Minibinder design against a Candidatus Falkowbacteria carbonic anhydrase

An arginine on a surface helix marks this site on a carbonic anhydrase from Candidatus Falkowbacteria, with loops bordering it. The binder is a helical protein of 88 residues. All structures and binding changes here are computed, and none is measured in the lab.

Target sequence: MSHTCNSLLLTCIDFRFNEAIRDWAKEQGLIKDFDLVSLAGAQKNFLDEDTKSVALKQLEISSRLHGIKTVLLVAHQDCGAYGGSKAFASWDEEKAKYAEDLEKAESLIKERFSILAVRKLILTFDANMNVELKEILKP

Starting binder: GSEAEAEFLKAILGEDATINASVIVGAIMNKDPSEAARAKARAKVKAFFRKLPVLKGYSDESLDKLFELILKQQQLFVAEYEAEYGAQ

Computed backbone of the complex, before any changes:
């Protein structure tokens, strides 16, 4: 029996966001329709020579075995791989850094595997410290 | 055999290009085995091949043959993976 899914979701190991990711995936109709990859630093793994081959291999395997068409790159606020929120002067600067790296990862993925679509998302804390997931759309 | 064909593809295309062609096939055809999906995969793989300097001057017929070898190797990869590790 052939097993296929539409997407691969790549996220960080940060446990604080697991429920929000699952809830978002459910709202999107992605349950039982995505491969999950959890790597410390998430999108940063495409930008580090020590981890790039592993990250790209997951995309290759999921494409060749499960027929994925879409990669969901999920960054998160207060990411330890970036030194946490304290490493930035503001959330605006922190968010801009994640957006920059998400775009670089998207470019690498599309250069290596031109057939794959990429969606870029950031997990954030709202004013009440609830977690929400927002998609970054290209201007 | 299939091992000789795999080595031929790697020798002609290189490993990265062979993998990319296989990814194109997987993304288009794994959910859709129809002749329309095969034609789409062929067109996309051949478009990718035409961007490769190492295939400059190859005839359309030669690119079709390379596509068929890619398709065969991709199908074997899926079958061998499922036989050894089960579906993931």
């Amino acid at each position: 029996m052939s097993h296929t899914c539409n997407s691969l979701l790549l996220t960080c190991i940060d446990f604080r966001f697991n429920e929000a990711i699952r809830d978002w995936a459910k709202e999107q109709g992605l349950i039982k329709d995505f491969d999950l990859v959890s790597l410390a630093g998430a999108q940063k793994n495409f930008l580090d020579e020590d981890t790039k081959s592993v990250a790209l291999k997951q995309l290759e395997i999921s494409s060749r075995l499960h027929g994925i068409k879409t990669v969901l790159l999920v960054a998160h606020q207060d990411c330890g791989a970036y030194g946490g929120s304290k490493a930035f002067a503001s959330w605006d600067e922190e968010k801009a850094k994640y957006a920059e790296d998400l775009e670089k990862a998207e470019s690498l993925i599309k250069e290596r595997f031109s057939i794959l679509a990429v969606r870029k998302l950031i997990l954030t804390f709202d004013a009440n410290m609830n977690v929400e997931l927002k998609e970054i759309l290209k201007p | 055999g299939s091992e000789a064909e795999a080595e031929f593809l790697k020798a002609i295309l290189g490993e990265d290009a062979t993998i990319n062609a296989s990814v194109i096939v997987g993304a288009i055809m794994n959910k859709d085995p129809s002749e329309a999906a095969r034609a789409k995969a062929r067109a996309k793989v051949k478009a990718f091949f035409r961007k490769l300097p190492v295939l400059k001057g190859y005839s359309d017929e030669s690119l079709d043959k390379l596509f068929e070898l890619i398709l065969k190797q991709q199908q074997l990869f899926v079958a061998e993976y499922e036989a050894e590790y089960g579906a993931q």

At the start, binder helices 2 and 4 flank that arginine, target R64. Each step modifies the running best. Replaced residues are always the binder's, and the partners they touch are the target's.

Step 1 makes V23A and Q74E. V23 rests against target E60, S63 and F113, while Q74 hydrogen-bonds to R64's side chain and backbone. Once both are made, the predicted interaction is undermined, so the starting design stays. No reliable binding pose emerges. Alanine may leave a cavity, and glutamate lacks the amide that can donate a bond to backbone.

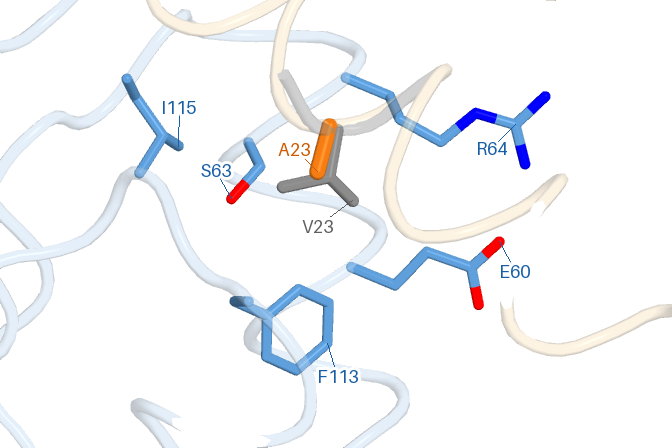
V23A beside target E60, S63 and F113, with the old side chain gray, the new one orange and target residues blue. Here and below, any dashes link polar atoms that lie close in one sampled model; the text follows the consensus of the predictions, so the two can differ.

Step 2 makes N30K and Q73E. Loop residue N30 bonds to the backbone of target R64 and L65, and Q73 grazes R64. The pair likely makes a tighter binder and becomes the running best. K30 keeps the L65 bond and lies along T4, H66 and G67, while E73 still only grazes R64. Lysine's reach or glutamate's attraction to arginine could be responsible.

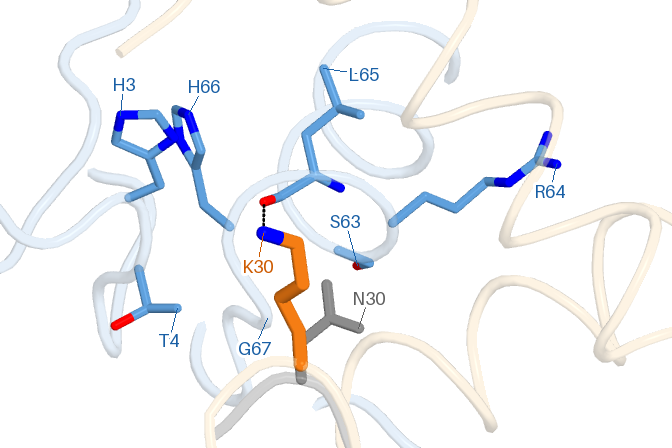
N30K near target T4, L65, H66 and G67.

Step 3 makes K31A, F77H and E82R. K31 touches target T4, F77 covers R64 and L65, and E82 has no steady partner. The mutant should bind far less avidly than the running best and is dropped. Its placement is uncertain. Polar histidine may cover leucine poorly, though the other replacements could share the blame.

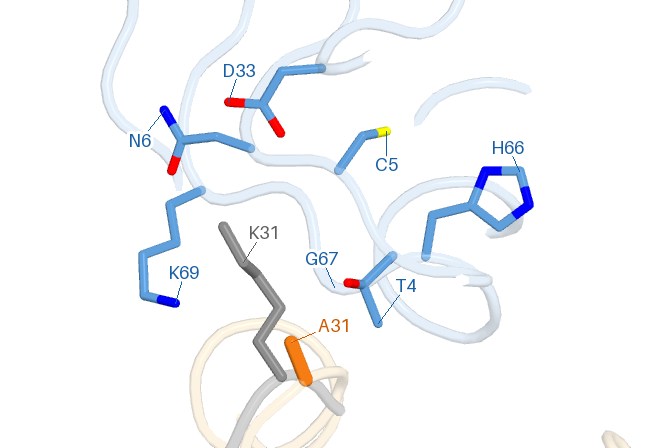
K31A near target T4 and C5, overlaid on the earlier pose.

Step 4 makes E73N and F77Y, at two helix 4 positions beside target R64, with F77 also touching L65. The variant's predicted binding greatly underperforms the running best, and it is discarded. No convincing complex forms. Possible causes are the lost negative charge near arginine and a hydroxyl added to a greasy contact.

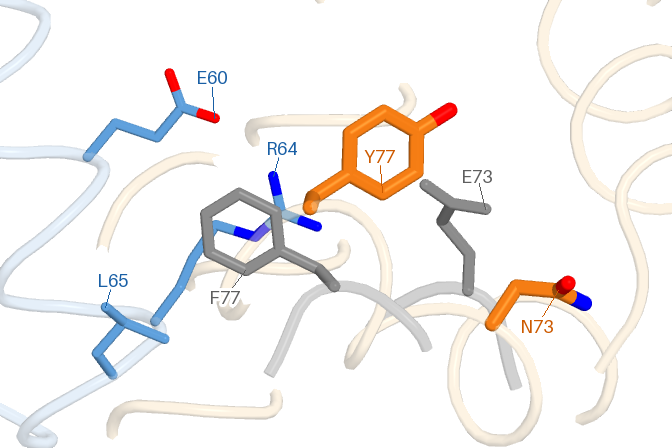
F77Y and E73N near target R64 and L65, overlaid on the earlier pose.

Step 5 makes A11S and A27S. A11 has no lasting target contact, and A27, in helix 2, touches I115. Once they are made, the modelled interaction is greatly strengthened, and both carry forward. S27 keeps I115 and bonds to the backbone of I68 and, through its own backbone, to K69. Binder V23 gains L116 and K30 bonds to H3's backbone, while N20 loses its R112 bond and V78 eases off L65. With S11 still making no contact, a small hydroxyl meeting exposed backbone is the likelier explanation.

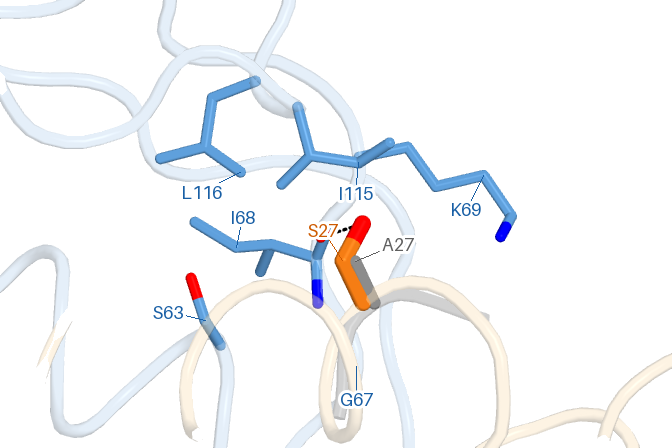
A27S beside target I68, K69 and I115.

Step 6 makes D16E and G26A. D16 forms a salt bridge with target R112, and G26 brushes S63, R64 and G67. The pair likely makes a much looser binder and is rejected. The pose becomes unreliable. Glutamate retains the charge, but its extra length may misplace the bridge.

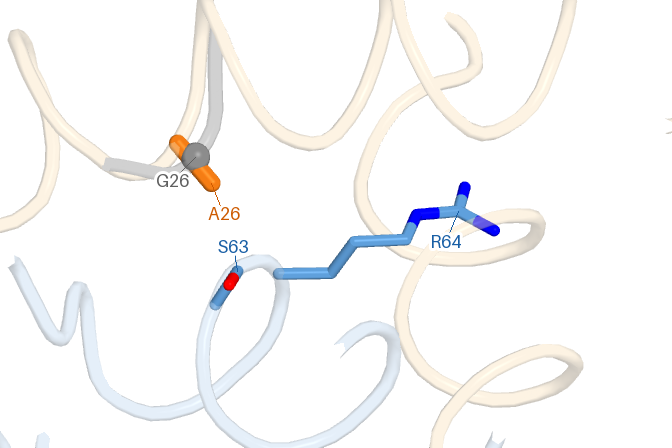
G26A near target S63 and R64, overlaid on the earlier pose.

Step 7 makes S27A and K30N, restoring the starting residues. S27 bonds to target I68 and K69, and K30 to the backbone of H3 and L65. The mutant should bind far less avidly, so serine and lysine stay. It has no dependable pose, suggesting that A11S and Q73E alone cannot account for the earlier gains.

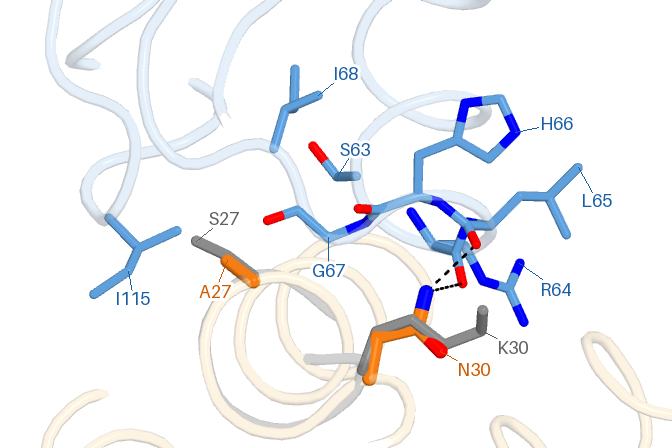
K30N and S27A near target L65, G67, I68 and I115.

Step 8 makes K31D, S62A and F77M. K31 touches target T4, binder S62 has no steady partner, and F77 covers R64 and L65. The variant's computed binding underperforms the running best, and it is set aside. D31 adds a bond to S2, while M77 holds R64 alone. Binder D16 and N20 gain contacts around R112, but I19, S22 and V23 each lose packing. These mixed shifts single out no cause.

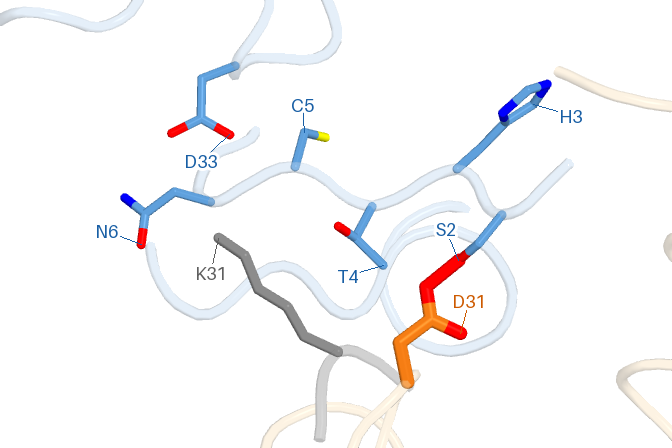
K31D beside target S2, H3 and T4.

Step 9 makes I19F and V78I. I19 sits against target E60 and F113, and V78 skims R64 and L65. Once they are made, the predicted interaction is severely undermined, and neither is kept. I78 reaches L65, but F19 hardly meets its partners and binder N20 loses F113. The rigid ring probably fits less well than branched isoleucine.

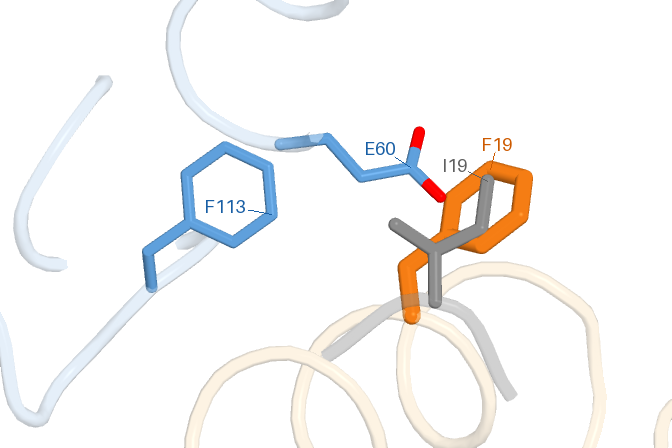
I19F beside target E60 and F113.

Step 10 makes N20Q and S22Q. N20 leans on target F113, and S22 on R64. The pair likely makes a looser binder and is dropped. Q20 shifts to R112, and Q22 adds a hydrogen bond to R64. That bond may not repay the lost F113 contact and the cost of ordering longer side chains.

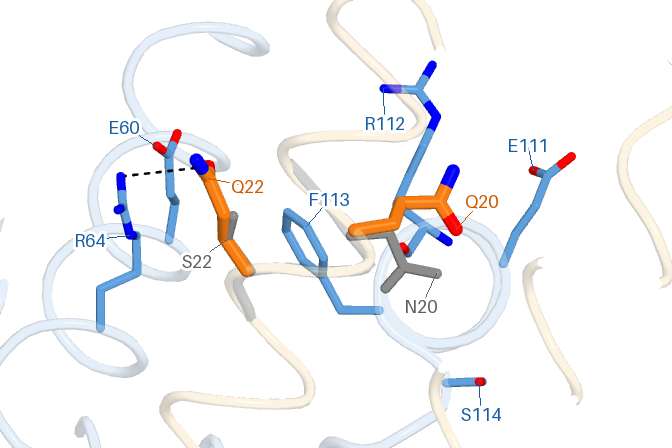
N20Q and S22Q near target R64, R112 and F113.

Step 11 makes S22M and Y81F, where S22 touches target R64 and Y81 touches L65. The mutant should bind less avidly, leaving the running best unchanged. Both new residues keep those partners, but binder I19 loses F113, V23 loses L116 and K30 loses H66. Methionine's bulk or the missing tyrosine hydroxyl may shift the binder's seating.

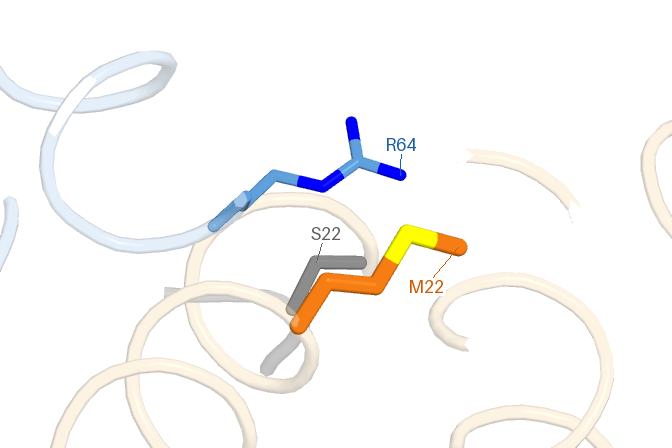
S22M beside target R64.

Step 12 makes S11E and K44L. S11 has no regular partner, while K44, in helix 3, reaches target I115. The variant's predicted binding underperforms the running best, and it is not kept. E11 makes no steady contact, and L44 only grazes I115, perhaps because leucine is shorter. Binder V78 regains L65, but the V23–L116, K30–H3 and E73–R64 binder–target contacts disappear.

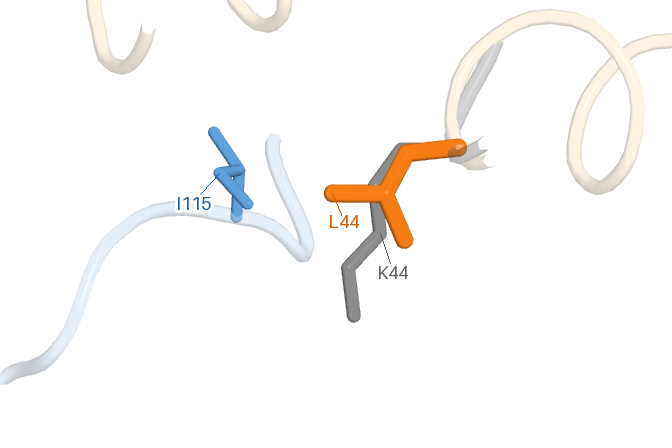
K44L beside target I115.

Step 13 makes N20Q and S22G, at the positions touching target F113 and R64. Once they are made, the modelled interaction is badly undermined, and both are discarded. No trustworthy pose remains. Since step 10 shares N20Q, glycine likely explains the steeper decline, by removing side-chain packing and loosening helix 2.

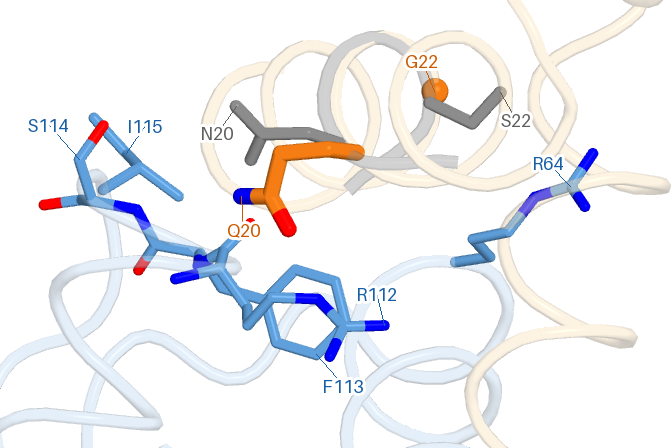
N20Q and S22G near target R64 and F113, overlaid on the earlier pose.

Step 14 makes N20M, S27N and E82R. N20 touches target F113, S27 bonds to I68 and K69, and E82 brushes S2. The set likely makes a much looser binder and is rejected. Its position on the target is unresolved. Asparagine may be too large for serine's niche, though none of the replacements is isolated.

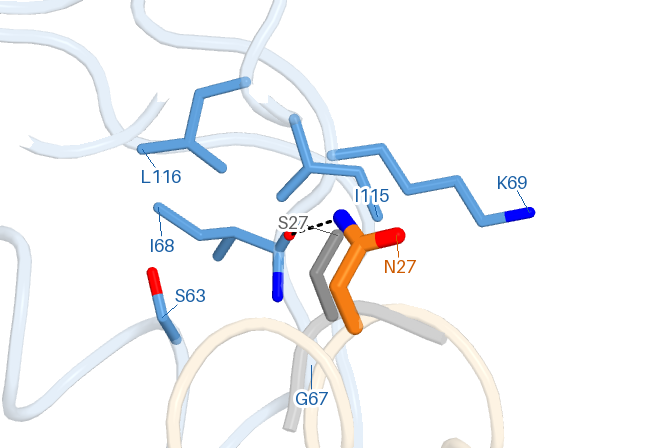
S27N beside target I68, K69 and I115.

Step 15 makes G26R and Q74M. G26 lies close to target S63, R64 and G67, and Q74 bonds to R64. The mutant should bind far less avidly and is dropped. No clear pose results. Arginine probably crowds and repels R64, and methionine cannot reproduce glutamine's hydrogen bonds.

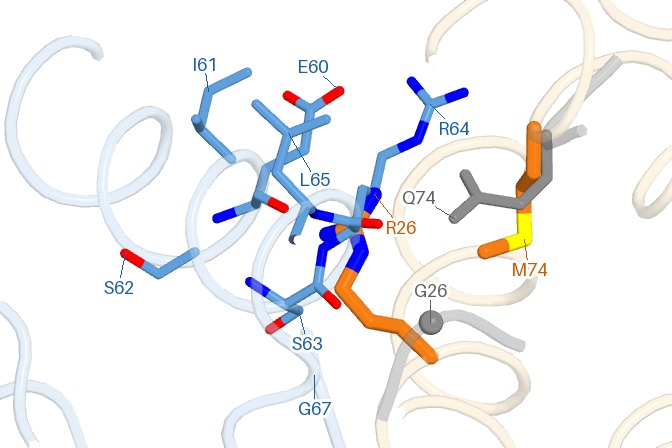
G26R and Q74M near target S63, R64 and G67, overlaid on the earlier pose.

Step 16 makes N20H, V23Y and G86N. N20 touches target F113, V23 nestles among E60, S63, F113 and L116, and G86 has no steady partner. The variant's predicted binding falls far below the running best, which stays. The pose is uncertain, plausibly because tyrosine overfills a hollow sized for valine.

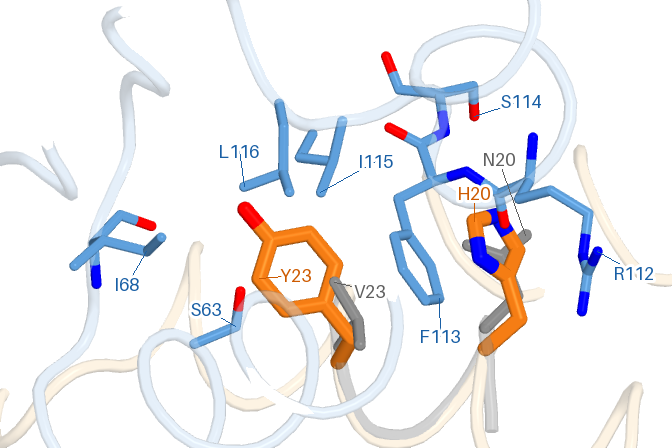
V23Y and N20H near target S63, F113 and L116, overlaid on the earlier pose.

Step 17 makes G26A, K31D and F77M. G26 skims target S63, R64 and G67, K31 touches T4, and F77 covers R64 and L65. Once they are made, the computed interaction is strengthened, giving a new running best. A26 and D31 keep the old contacts, and M77 holds only R64. Binder D16 packs against R112 and N20 bonds to the backbone of E111 and R112, while S22, V23 and I28 shed some packing. Step 8 differs only in having G26 and A62, so alanine may steady helix 2, or binder S62 may matter. The result also points toward D16E as the problem in step 6.

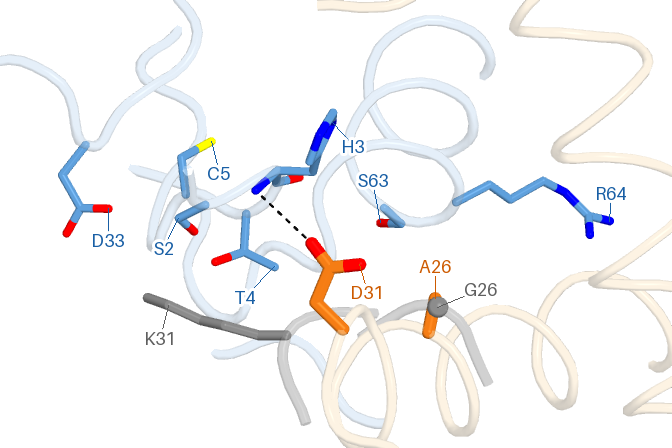
K31D and G26A near target T4, S63 and R64.

Step 18 makes A26V, Q74R and Y81R. A26 lightly touches target S63, R64 and G67, and Q74 bonds to R64. Y81 now bonds to K57 and E60 and covers I61, R64 and L65. The set likely makes a much looser binder and is discarded. No reliable pose is found. The added positive charges probably oppose R64 and K57, and valine may crowd the interface.

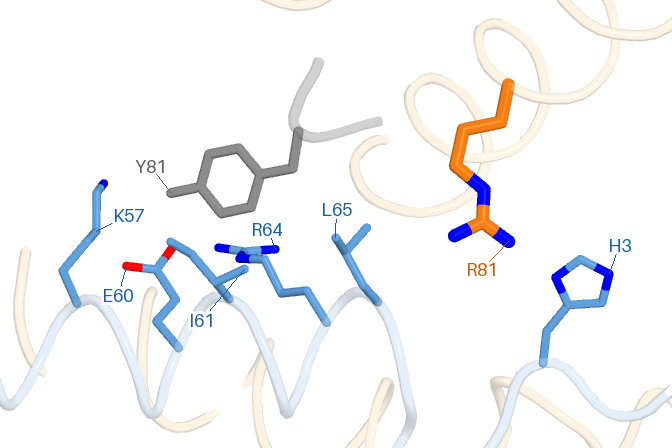
Y81R near target K57, E60, I61 and R64, overlaid on the earlier pose.

The best design overall comes from step 17 and carries A11S, G26A, A27S, N30K, K31D, Q73E and F77M. It has a confidently modelled interface and is predicted to bind far better than the start.

Final binder: GSEAEAEFLKSILGEDATINASVIVASIMKDDPSEAARAKARAKVKAFFRKLPVLKGYSDESLDKLFELILKEQQLMVAEYEAEYGAQ

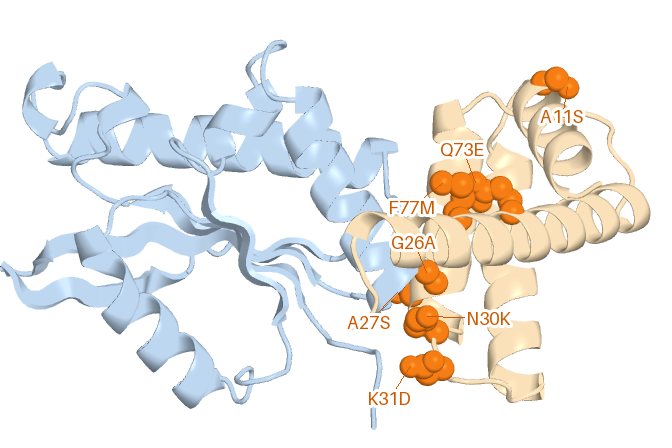
The final complex, with the target pale blue, the binder pale orange and side chains that differ from the start as orange spheres.

The predictions favor surrounding target R64 with a hydrogen-bonding glutamine at binder position 74, an acid at 73 and a nonpolar side chain at 77. Tyrosine at 81 offers both a ring and a hydroxyl to the same target helix. Along binder helix 2, they favor aspartate at 16 for target R112, asparagine at 20 for the neighboring backbone, and branched aliphatic residues at 19, 23 and 24 for E60, F113, L116 and I115. Serine suits positions 22 and 27, the latter bonding to target I68, and position 26 appears to need a very small residue. Lysine at 30 spans target T4, L65 and G67.

The predictions disfavor added positive charge near target R64, rings at binder 19 or 23, polar rings at 77, glycine at 22 and larger residues at 20. Every step combines replacements, so these preferences for individual positions remain inferences.